Reading the interface between a minibinder and a sensor kinase

An arginine stands out on the helical surface of this target, its long, charged side chain lying beside a patch of hydrophobic residues. The target is a two-component system sensor kinase from Bacteroidales, and the binder is a 69-residue minibinder. All structures and outcomes here are computed predictions, plausible but untested by experiment.

Target sequence: MERSGNFYKAIQLGYILISILIGCMAYNSLYEWQEIEALELGNKKIDELRKEINNINIQMIKFSLLGETILEWNDKDIEHYHARRMAMDSMLCRFKATYPAERIDSVRSLLEDKERQMFQIVRLMDEQQSINPQIRNL

Starting binder: SEEDRRARELRALLRRYISARPADRERADRELAAAGFDPEVRREIGRYPDPEHVDLLVILFLEMQRAAQ

Folding the sequences together gives this model.
Amino acid sequence: MERSGNFYKAIQLGYILISILIGCMAYNSLYEWQEIEALELGNKKIDELRKEINNINIQMIKFSLLGETILEWNDKDIEHYHARRMAMDSMLCRFKATYPAERIDSVRSLLEDKERQMFQIVRLMDEQQSINPQIRNL
Amino acid sequence: SEEDRRARELRALLRRYISARPADRERADRELAAAGFDPEVRREIGRYPDPEHVDLLVILFLEMQRAAQ
Repeated sequence: MERSGNFYKAIQLGYILISILIGCMAYNSLYEWQEIEALELGNKKIDELRKEINNINIQMIKFSLLGETILEWNDKDIEHYHARRMAMDSMLCRFKATYPAERIDSVRSLLEDKERQMFQIVRLMDEQQSINPQIRNL
Repeated sequence: SEEDRRARELRALLRRYISARPADRERADRELAAAGFDPEVRREIGRYPDPEHVDLLVILFLEMQRAAQ
């Protein structure tokens, strides 16, 4: 009777200890799984950064090509150029929000200055053509 | 500084790529690829190069290298 009571307590204690061990093993397995997922997310972020930088570079080059036809621009082309600059600026701002890159602000300033210069050129061409259209042919 | 030296080297590499004669273009392309530029970017650089884009590309490439660390 007394020995039977102690035997049941020993079995209960053993069962509790085994349950704790199983719980610890499950916890450790979940921890390892989360660590693997964190590494995969890091690799995915690097791939996304590479794609974003590539896209920014490609769009910048395409944007530069818009200026090659400046002598043929009308008001619609001015609006198109500005819209593309604003799109480029948004891409650079999104990049800067993720990565602390002060040099991105220098690029944004260069793009704004280039746009200002392009619009001044168009304005001067329109004034010359309006006042003395025959001079442009010389 | 180390970053200024890398920027100058990258500028020189990009300018060699842009200025490459047809006979030298494959070599210049391999050099640019070795520097870490992906094919899609190299194709666009080769179509319509612009001096302003050389400086921008250098800045963006250096930021990419920094972000990868």

Substitutions are always in the binder. Each mutant is built from and compared with the reference, the best design so far.

The first mutant is F61->I + A67->I, both in helix 4. F61 has no stable partner, and A67 rests against target Y99. This variant probably binds much more strongly, and it becomes the reference. Binder I61 only grazes target M60, but I67 nestles among target F95, A101, R103 and I104. Binder E44, R47 and Y48 also gain contacts. Better filling of a largely hydrophobic patch is a plausible reason, though either substitution could contribute.

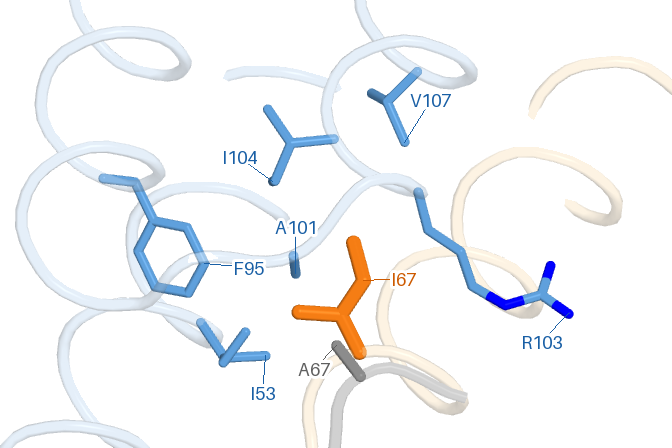
A67->I near target F95, A101, R103 and I104, with the old binder laid onto the new pose, the old side chain gray, the new one orange and target residues blue. Throughout, dashed lines are the polar contacts of just the one model drawn; the text goes by what most predictions agree on, which may be fewer bonds.

In D38->Y + R47->V, loop residue D38 starts with a salt bridge to target R50 and a hydrogen bond to target N54, while R47 in helix 3 touches target L65. This form is predicted to perform far worse than the reference. It cannot be placed reliably, so its contacts are unknown, but tyrosine cannot supply aspartate's charge.

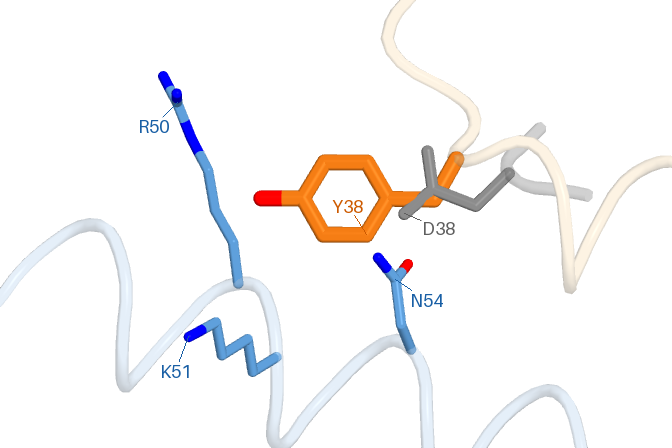
D38->Y beside target R50, K51 and N54.

Next comes Y48->L + E63->Q. Loop residue Y48 hydrogen-bonds to target S64 and touches target L65 and E68. E63, in helix 4, forms a salt bridge with target R103 and touches target V107. The predicted verdict is a greatly improved binder, and both substitutions carry forward. L48 lies against target I61 and L65, while Q63 hydrogen-bonds to the arginine. Leucine may suit that aliphatic surface better than a polar ring does, although this pair alone cannot assign credit.

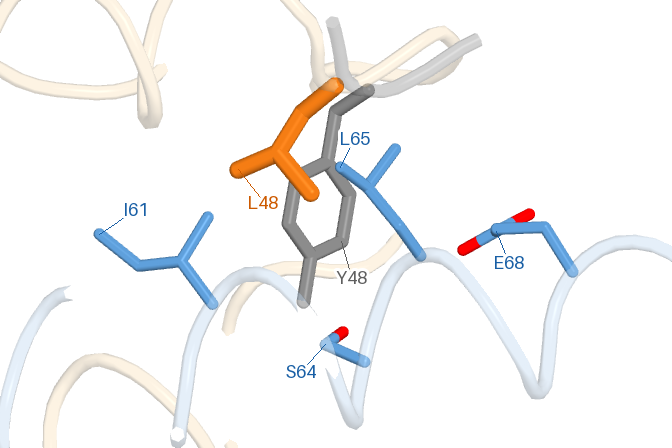
Y48->L with target I61, S64, L65 and E68.

In E40->D + R66->A, E40 of helix 3 hydrogen-bonds to target N54 and touches target I58, while R66 of helix 4 sits against the like-charged target R103. The pair likely makes the binder neither tighter nor looser, so the reference stays. The shorter D40 loses the hydrogen bond, and A66 still touches the arginine without repelling it. The effects may both be small, or may cancel.

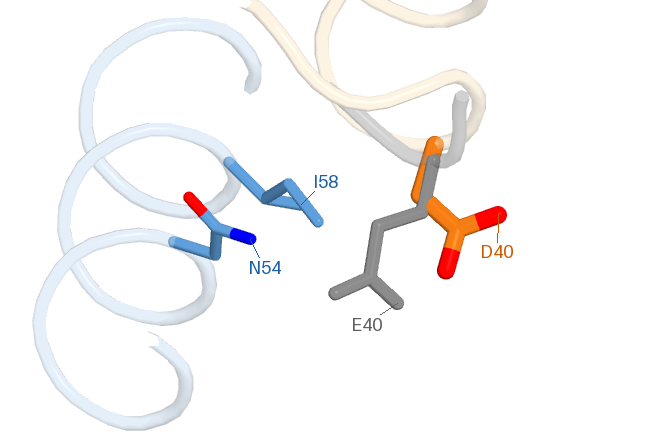
E40->D with target N54 and I58.

Q63->E + A68->L changes the glutamine bonded to target R103 and a helix 4 alanine that skims target L49 and I53. The computed call on binding is strongly unfavorable. L68 presses against both residues, but the binder shifts: E63 hardly reaches the arginine, and binder I67 loses target R103 and I104. The larger leucine may lever the helix end out of place.

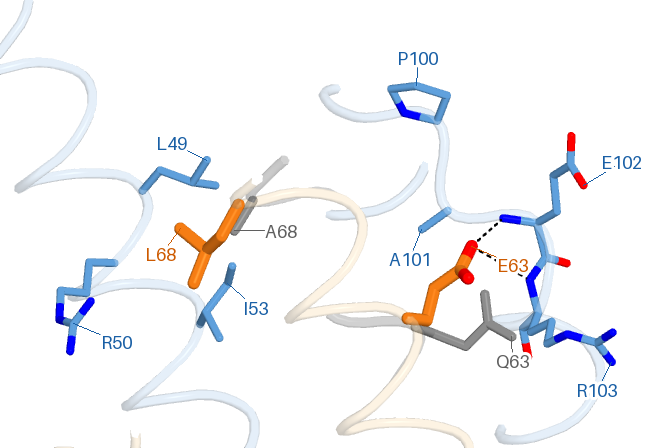
Q63->E + A68->L near target L49, I53 and R103, with the old binder laid onto the new pose.

L56->V + L60->A shortens two helix 4 leucines. L56 touches target K114, and L60 lies among target M60, V107, L110 and L111. Honestly, this mutant looks like a step backward in the prediction. V56 meets target L110 and K114, while A60 retains only target M60. Lost hydrophobic contact is one possible cause, and valine's weaker preference for helices is another.

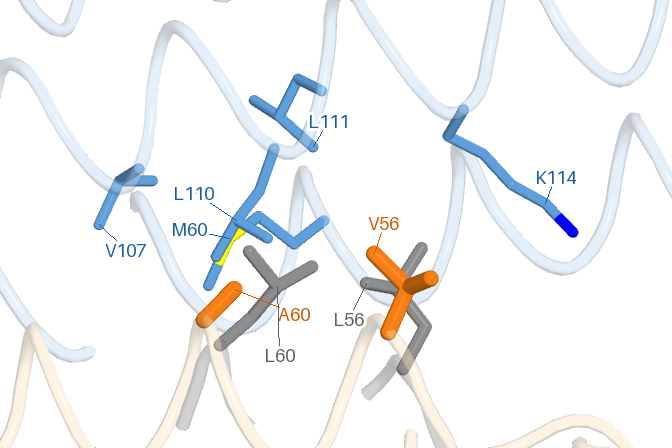
L56->V + L60->A with target M60, V107, L110, L111 and K114.

E3->D + L56->V pairs the same change beside target K114 with one in helix 1, where E3 has no lasting target contact. This variant probably binds much less strongly. D3 remains unengaged, V56 still meets the lysine, and binder H53 no longer rests against target E68. These modest changes explain the large drop poorly, though the recurring valine is a suspect.

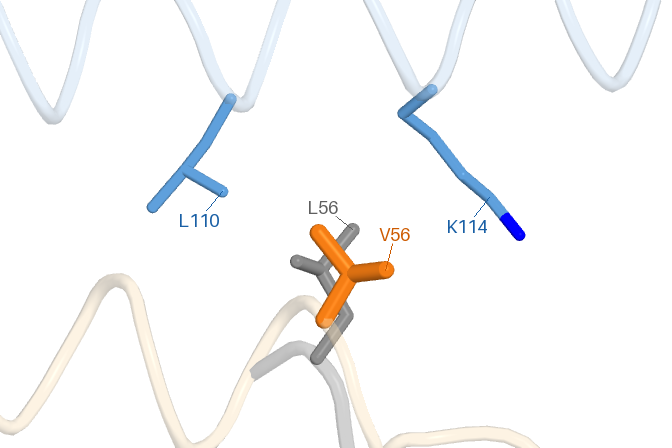
L56->V beside target L110 and K114.

E40->D + I59->R alters the glutamate bonded to target N54 and a helix 4 isoleucine that brushes target L110. This form is expected to perform worse than the reference. D40 again loses its hydrogen bond, and R59 lies against the leucine. Placing a charge beside a hydrophobic surface may be the cost.

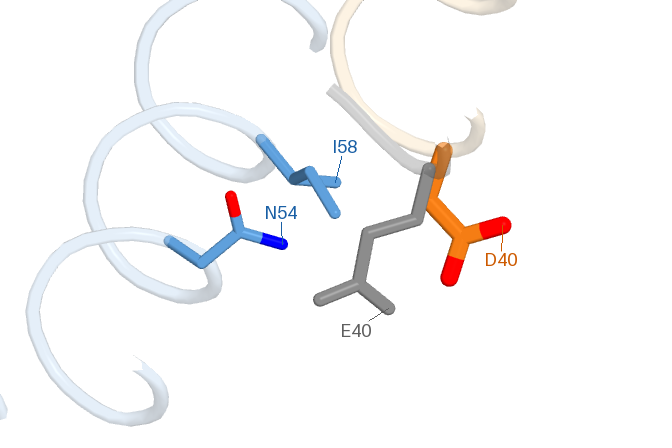
E40->D near target N54 and I58.

E3->D + Q63->E combines changes at the unengaged E3 and at Q63, which contacts target R103 and V107. The modelled verdict is an equivalent binder, and the reference stays. D3 finds no partner, while E63 trades the hydrogen bond for a salt bridge. Both substitutions appear tolerated, which suggests that Y48->L drove its earlier gain and that A68->L and L56->V drove their losses.

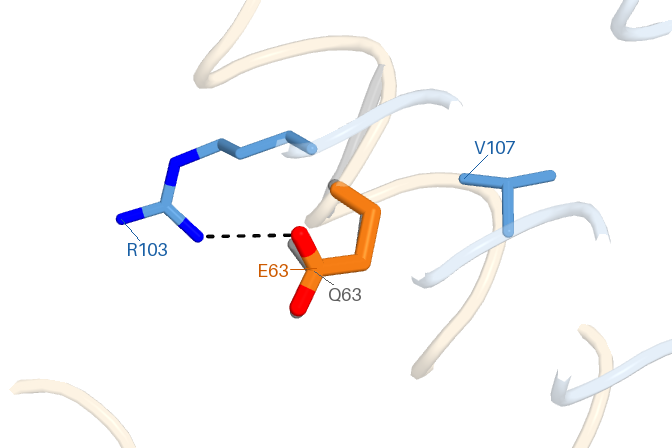
Q63->E with target R103 and V107.

In R15->K + E40->D, R15 of helix 1 has no regular partner, and E40 contacts target N54 and I58. The pair likely leaves binding neither tighter nor looser, and is not kept. K15 stays unengaged and D40 retains only target I58, so the hydrogen bond from position 40 seems dispensable.

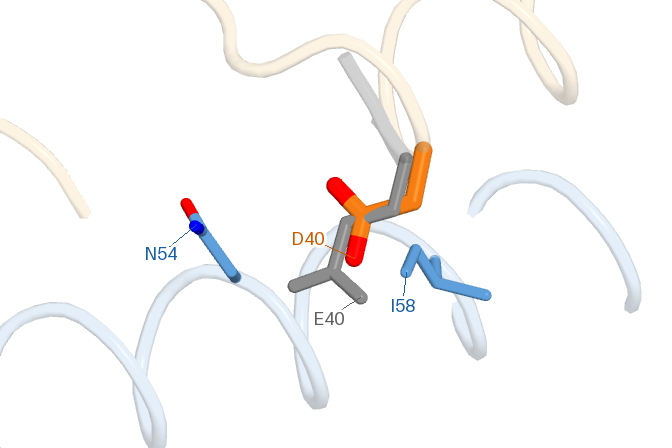
E40->D alongside target N54 and I58.

V41->E + I67->A replaces a helix 3 valine touching target N54 and I58, and the isoleucine set among target F95, A101, R103 and I104. The predicted effect on binding is strongly unfavorable. No dependable arrangement of the complex emerges. Burying a charge at 41, emptying the patch at 67, or both could be responsible.

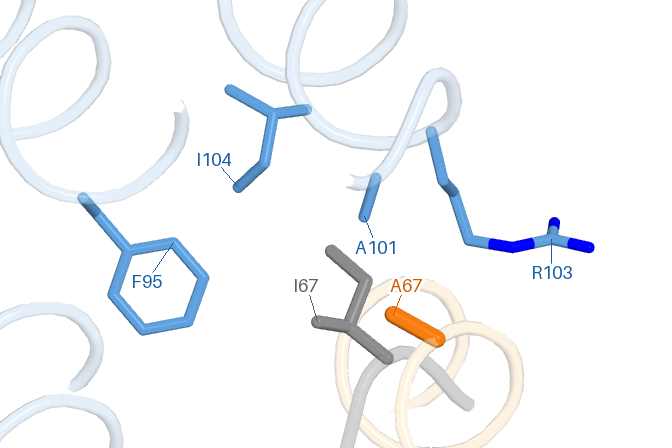
I67->A near target F95, A101, R103 and I104, with the mutant laid onto the reference pose.

R66->E + I67->A changes that same isoleucine and the arginine next to target R103. As modelled, this mutant looks like a big step backward. E66 gains a salt bridge with target R103, but A67 reaches only target I104. A new charge pair apparently cannot make up for the lost hydrophobic contact.

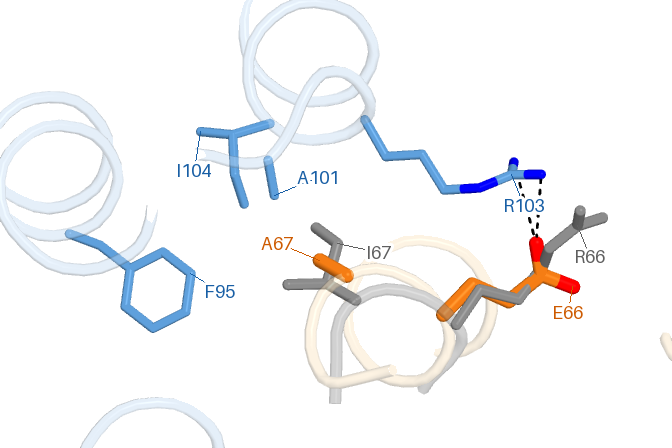
R66->E + I67->A with target F95, A101, R103 and I104.

I61->S + A68->I involves two lightly engaged residues: binder I61 grazes target N57 and M60, and A68 skims target L49 and I53. This variant probably binds far less strongly. S61 has no stable partner, I68 just reaches target R50, and binder E44, L60 and Q63 lose contacts. Bulk at 68 may again disturb the fit, or serine may support helix 4 poorly.

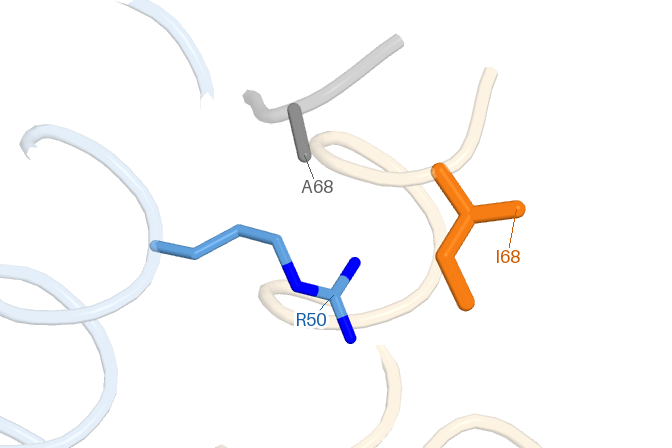
A68->I near target R50, with the old binder laid onto the new pose.

D38->Y + R66->E changes the aspartate bonded to target R50 and N54, and the arginine beside target R103. This form is predicted to perform far worse than the reference. Its placement is uncertain, as with the other Y38 mutant, which points toward the loss of aspartate without isolating it.

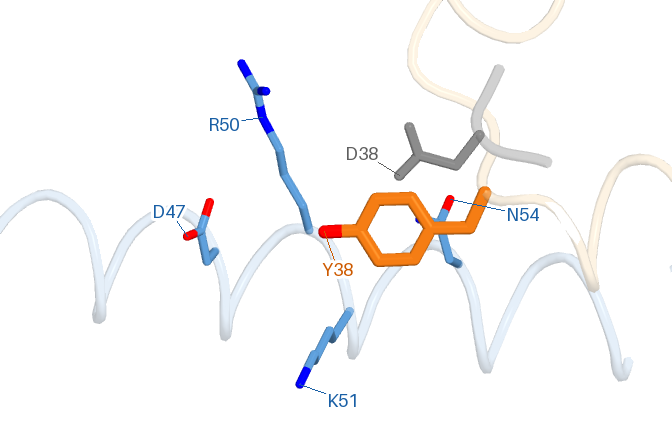
D38->Y among target D47, R50, K51 and N54.

In D55->T + L60->F, both in helix 4, D55 has no persistent contact, and L60 meets target M60, V107, L110 and L111. The computed verdict is a severely impaired binder. T55 remains unengaged, F60 exchanges target L110 and L111 for target I56 and N57, and binder E44 and H53 lose contacts. The ring may be too bulky to fit as leucine does, though threonine could also weaken the helix.

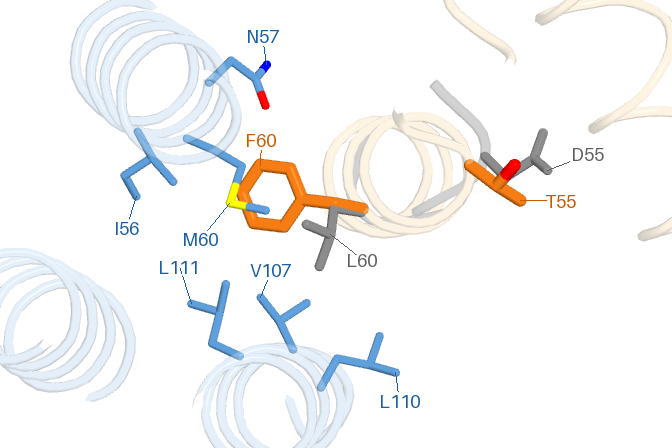
D55->T + L60->F with target I56, N57, M60, V107, L110 and L111.

E52->Q + I61->A alters a loop glutamate with no settled partner and the isoleucine grazing target N57 and M60. The pair likely makes a much looser binder. No reliable complex results, so contacts cannot explain the loss. One possibility is that binder I61 supports the binder's own fold.

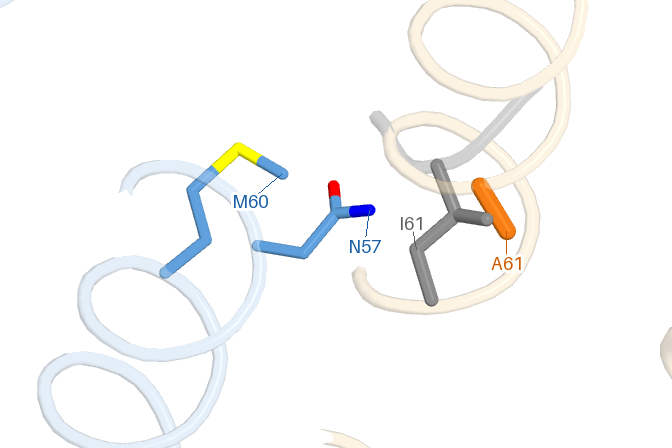
I61->A near target N57 and M60, with the mutant laid onto the reference pose.

The best design overall carries Y48->L + F61->I + E63->Q + A67->I. It is predicted to bind far better than the starting binder, and its interface is modelled with confidence.

Final binder: SEEDRRARELRALLRRYISARPADRERADRELAAAGFDPEVRREIGRLPDPEHVDLLVILILQMQRIAQ

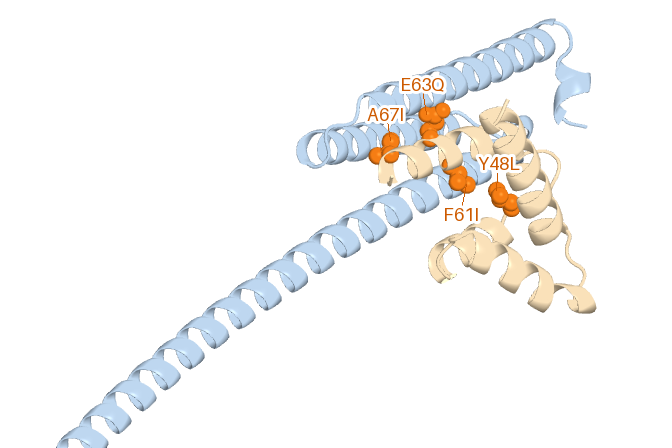
The final complex, with the target pale blue, the binder pale orange and side chains that differ from the start as orange spheres.

The predictions favor a binder with well-fitted aliphatic side chains. On helix 4, that means isoleucine at 67 against target F95, A101, R103 and I104, leucine at 60 against target M60, V107, L110 and L111, leucine at 56, and isoleucine at 61. Binder V41, I45 and L48 cover the target's I58, I61 and L65, while aspartate at 38 pairs with target R50 and N54. Position 63 appears to accept glutamine or glutamate, and position 40 either acidic residue.

Because the substitutions come in pairs, individual assignments remain inferences. With that caution, the predictions favor keeping alanine at 68 and avoiding small residues at 61 and 67, valine at 56, an aromatic ring at 38 or 60, and charge at 41 or 59.